# Editing a minibinder against a putative Lactobacillus transcriptional regulator

The target, a putative transcriptional regulator from Lactobacillus, or possibly one domain of it: MKNRIKELRLKNHLTLRRLGKELDMYDSRISQYETGKRQPNIETWQKLADYFNVSVPYLQGFININIPNNFKFNSKKDAIDCIEKIMKALDISKEDLEKSIKDEKQD

The starting minibinder, 94 residues long: SDPKIKMKILLKDEEGEKEEIFTVLQSDSEEMILTKVLVNILKVAFPDVYKDFKKEALKKAKELHKKGASPEEVKKQYMKIARKHALKVLKKFN

The binder's first strand pairs with the target's backbone at N69, F71 and F73. Its first and third helices cover a largely nonpolar surface that includes target I83, I86, M87 and L90. All structures and binding outcomes here come from computation, not experiment.

Each variant is compared with the baseline, the best design so far. Residues belong to the binder unless marked as the target's.

## L10F

Q: L10, in the first strand, forms backbone hydrogen bonds with target F71 and F73. What does phenylalanine do here?

A: It is predicted to be neutral, so the baseline stays. The hydrogen bonds persist, as expected of bonds that involve no side chain.

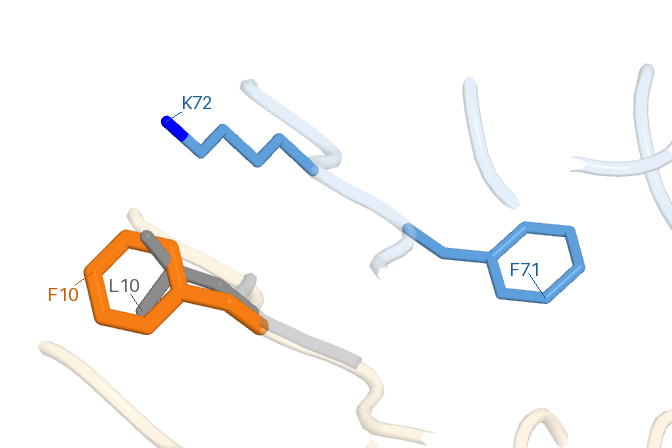
L10F beside target F71 and K72, with the old side chain gray, the new one orange and target residues blue. Only one of the repeated predictions is pictured each time, with dashes for its possible hydrogen bonds; only those that persist from model to model count as bonds in the text.

## E63K

Q: E63, in the second helix, has no lasting contact with the target. Does reversing its charge matter?

A: The prediction is essentially unchanged. L10 gains contact with target K72, but K63 is probably too remote to contribute.

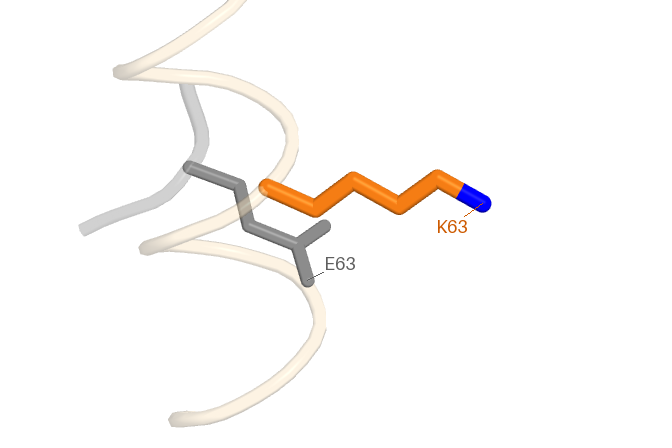
E63K, with no target residue near enough to draw.

## L87D

Q: L87, in the third helix, only grazes target M87. How does aspartate fare?

A: It draws level in silico. D87 also just brushes target M87, which may explain why a charge is tolerated. Elsewhere, N94 gains a hydrogen bond to target E84, and P3 leaves target I42.

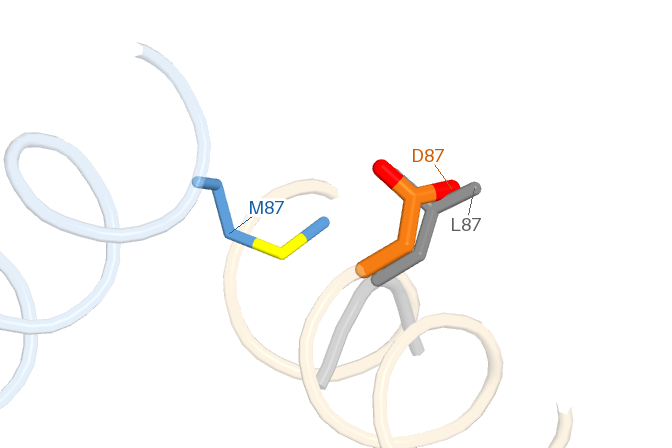
L87D beside target M87.

## L10F/R83V

Q: R83, in the third helix, lies against target M87 and L90 and forms a salt bridge with target D91. What if it becomes valine, alongside the strand edit L10F?

A: The pair comes out ahead in the prediction and becomes the baseline. F10 adds contact with target K72, while V83 meets target M87 and L97 without the salt bridge. A compact nonpolar side chain may suit this patch. L10F alone is neutral, which points to R83V, though the edits could cooperate.

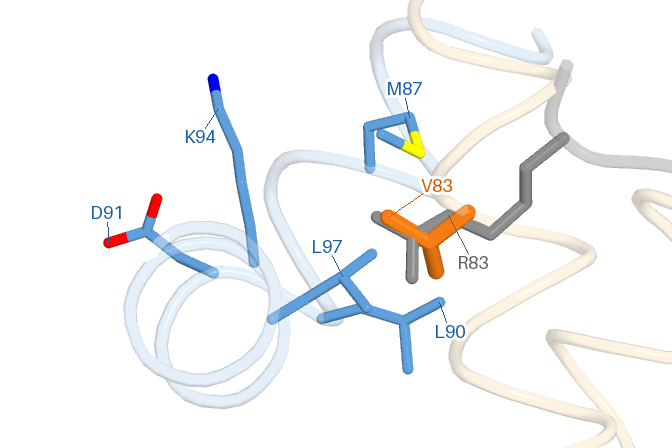
R83V among target M87, L90, D91 and L97.

## I33V

Q: I33, in the first helix, rests on target P57. What follows from trimming it to valine?

A: The edit is predicted to be neutral, and isoleucine stays. V33 only skims target P57, I63 and I67, suggesting some slack in the fit.

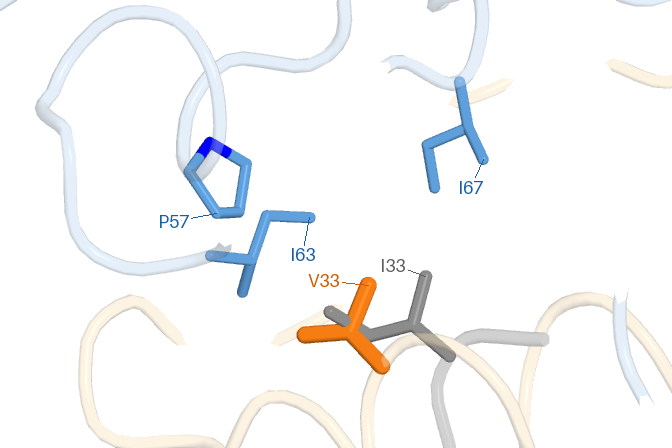
I33V near target P57, I63 and I67.

## V37W

Q: V37, also in the first helix, sits against target F71 and I86. How does the much larger tryptophan compare?

A: It underperforms in silico. W37 keeps target I86 and reaches target S55, I63 and I67, but loses target F71. K6 also loses a backbone hydrogen bond to target Q46. The ring may be too bulky to fit without disturbing its surroundings.

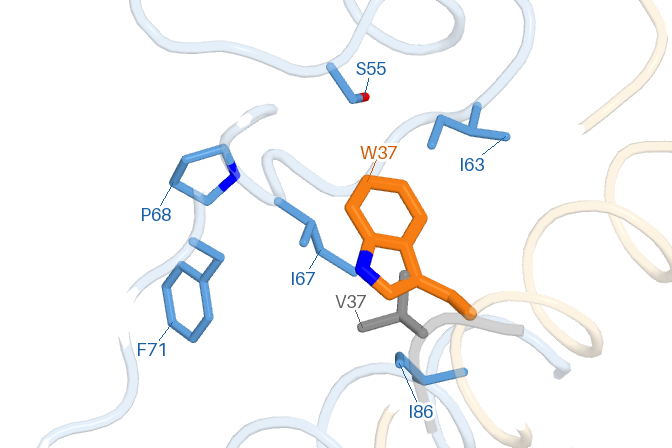
V37W among target S55, I63, I67, F71 and I86.

## F10Y/L11A

Q: F10 pairs with the target strand and touches target K72, while L11 contacts target F73 and S75. What happens with tyrosine and alanine in their places?

A: This variant is predicted to destabilize the complex. Y10 keeps the same contacts, but A11 no longer reaches target S75, and the baseline's salt bridge from E15 to target K76 disappears. Shortening L11 is the likelier cause, though neither edit is tested alone.

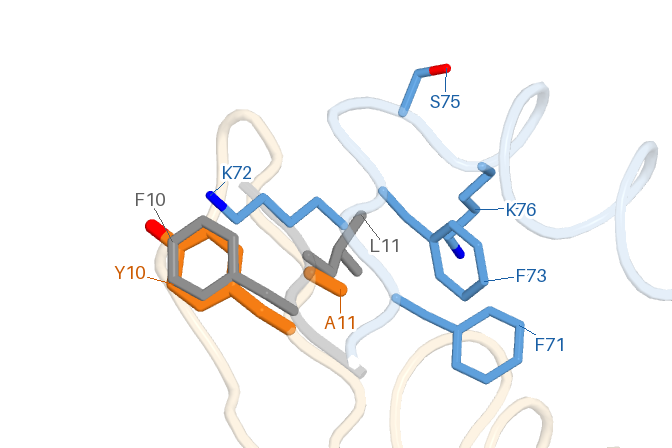
F10Y/L11A beside target F71, K72, F73 and S75.

## A45K

Q: A45, in the first helix, lightly touches target K76 and A79. What does lysine bring?

A: It comes out behind in the prediction. K45 contacts target F73 and A79, but L11 loses target S75, I41 loses target A79, and the E15 salt bridge breaks. A long, positive side chain near target K76 may both crowd and repel.

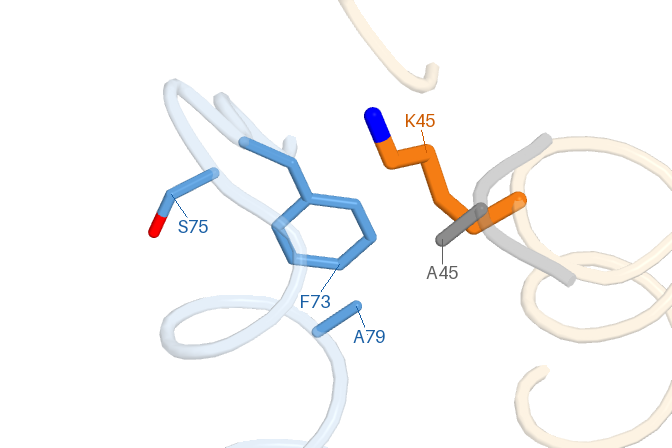
A45K near target F73, S75 and A79.

## V24I

Q: V24, in the second strand, makes no consistent contact with the target. Does one more carbon change anything?

A: The edit is predicted to be beneficial and joins the baseline. I24 now reaches target P57, plausibly filling a small gap beside the nonpolar proline ring, although N94 loses contact with target I80.

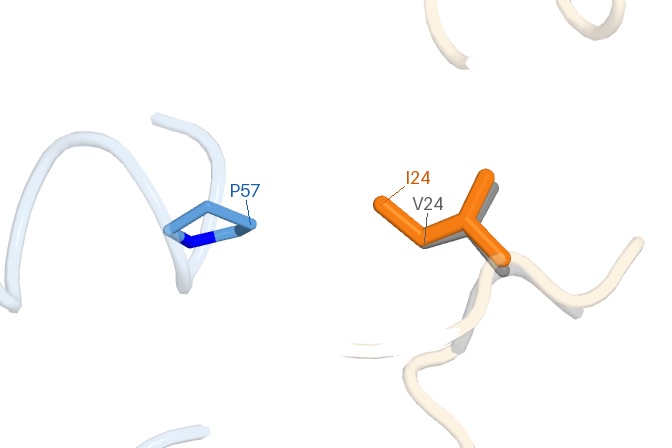
V24I beside target P57.

## L11D/Q26V

Q: L11 lies against target F73 and S75, and loop residue Q26 hydrogen-bonds to target Q60 and touches target F62. How do aspartate and valine fare?

A: Together they are predicted to be strongly deleterious. D11 merely grazes target F73, V26 trades the glutamine's contacts for a faint one with target I42, and the E15 salt bridge goes. Lost packing or the lost hydrogen bond could be responsible, and this variant cannot separate the edits.

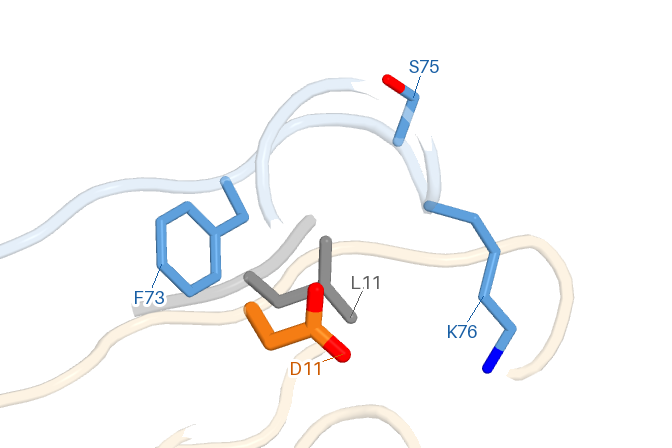
L11D beside target F73, S75 and K76.

## L34V/A86V

Q: L34, in the first helix, contacts target I67, I86 and L90, while A86, in the third, meets target M87. What if both become valine?

A: The prediction is about even, and neither edit is kept. V34 retains only target L90, V86 still meets target M87, and several nearby contacts disappear. The contacts do not explain why these losses cost so little.

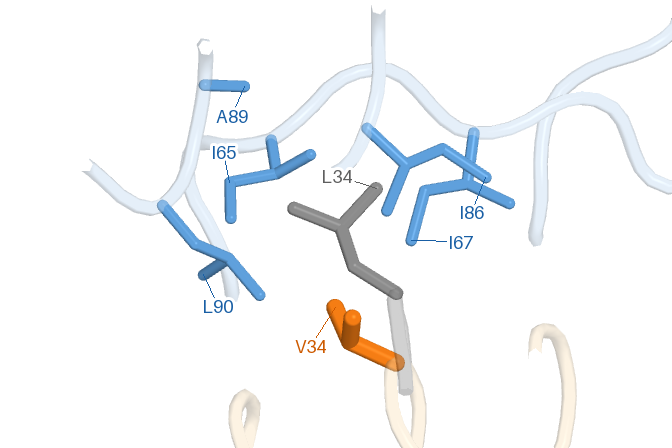
L34V among target I65, I67, I86 and L90.

## L11E

Q: L11 contacts target F73 and S75. What does glutamate do as the only edit?

A: It falls far behind in the prediction. E11 only brushes target F73 and K76, and the E15 salt bridge is lost again. With the alanine and aspartate variants, this suggests that position 11 needs a sizeable nonpolar side chain, despite the target lysine nearby.

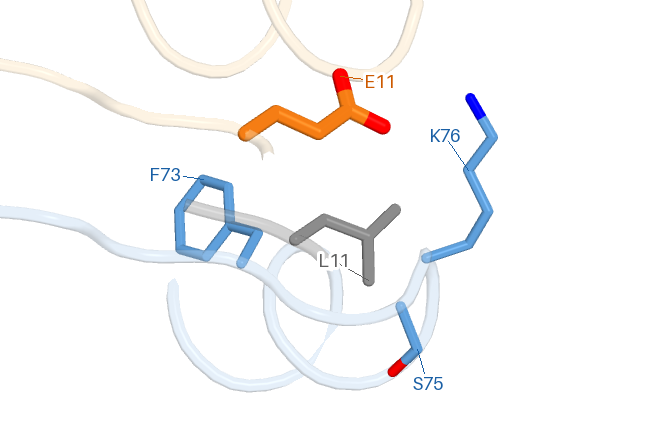
L11E beside target F73, S75 and K76.

## I5F

Q: I5, early in the first strand, rests against target V56 and P57. How does an aromatic ring compare?

A: It is predicted to stabilize the complex and enters the baseline. F5 contacts target I42, W45 and V56, and Q26 settles against target Q60. The ring probably reaches a nonpolar patch that isoleucine leaves uncovered.

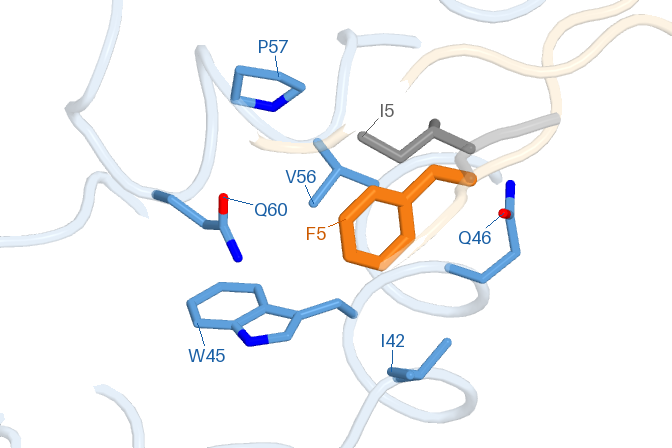
I5F among target I42, W45, V56 and P57.

## K12Q/F46L

Q: K12 pairs through its backbone with target F73, and loop residue F46 covers target K76, I80 and I83. What do glutamine and leucine change?

A: The variant ties in silico, so the baseline stands. Q12 preserves the pairing. L46 keeps only target I80, which F93 now also contacts, perhaps in compensation.

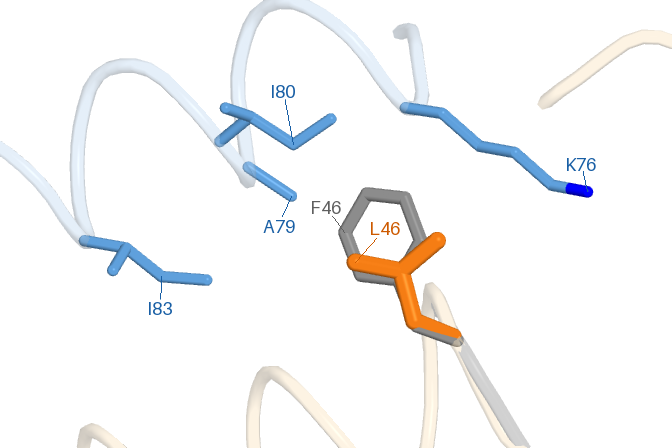
F46L near target K76, A79, I80 and I83.

## L42H

Q: L42, in the first helix, is just within reach of target I83. What is the effect of histidine?

A: It is predicted to be neutral and is not kept. H42 sits more firmly against target I83, but a polar ring may gain little from a nonpolar partner.

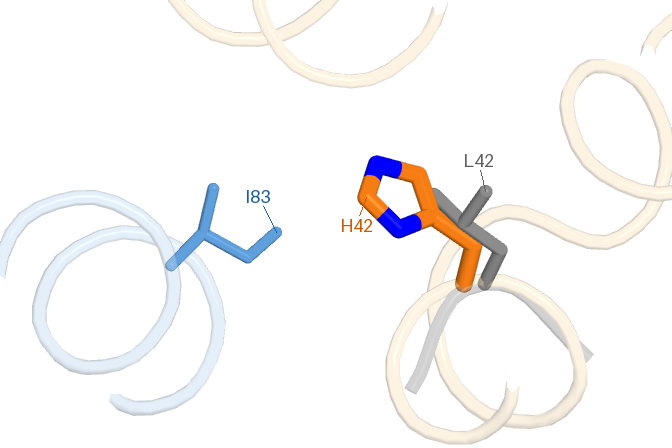
L42H beside target I83.

## F93Y

Q: F93, in the third helix, skims target I80. Does adding a hydroxyl matter?

A: The prediction hardly moves, and phenylalanine stays. Y93 makes fuller contact with target I80, apparently too peripheral to count for much.

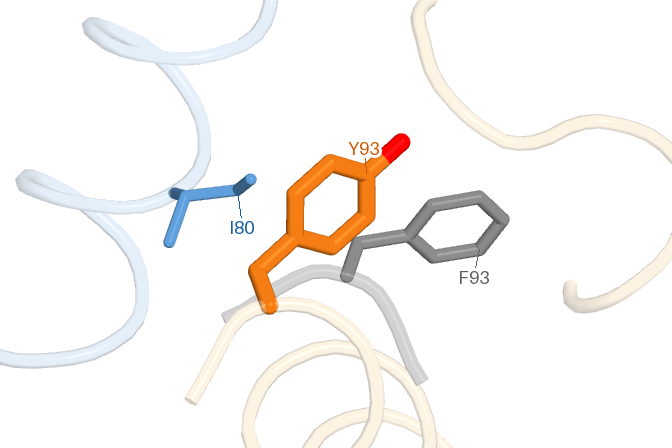
F93Y beside target I80.

## The design with I5F/L10F/V24I/R83V

The best design carries these four edits. It far outperforms the start in silico, and its interface is predicted with confidence.

Its sequence: SDPKFKMKIFLKDEEGEKEEIFTILQSDSEEMILTKVLVNILKVAFPDVYKDFKKEALKKAKELHKKGASPEEVKKQYMKIAVKHALKVLKKFN

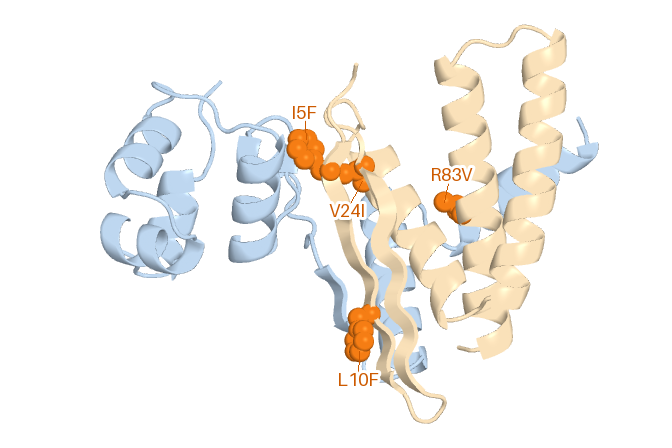
The final complex, with the target pale blue, the binder pale orange and the side chains of I5F/L10F/V24I/R83V as orange spheres.

## What this target wants

The predictions favor a strand that pairs with target N69, F71 and F73 through binder positions 8, 10 and 12. The side chains at 10 and 12 allow some variation, whereas 11 appears to need a substantial nonpolar one, such as leucine. Alongside, L34, V37, L38, I41, F46 and L90 cover the target's nonpolar helical face, while E15 and Q26 supply polar links to target K76 and Q60.

The predicted gains come with nonpolar side chains sized to their sites: an aromatic ring at 5 against target I42 and W45, isoleucine at 24 against target P57, and valine at 83 against target M87, tested only together with F10. The predictions argue against acidic residues or probably alanine at 11, tryptophan's bulk at 37, and lysine at 45. In those last two cases, the new contacts come at the expense of existing ones.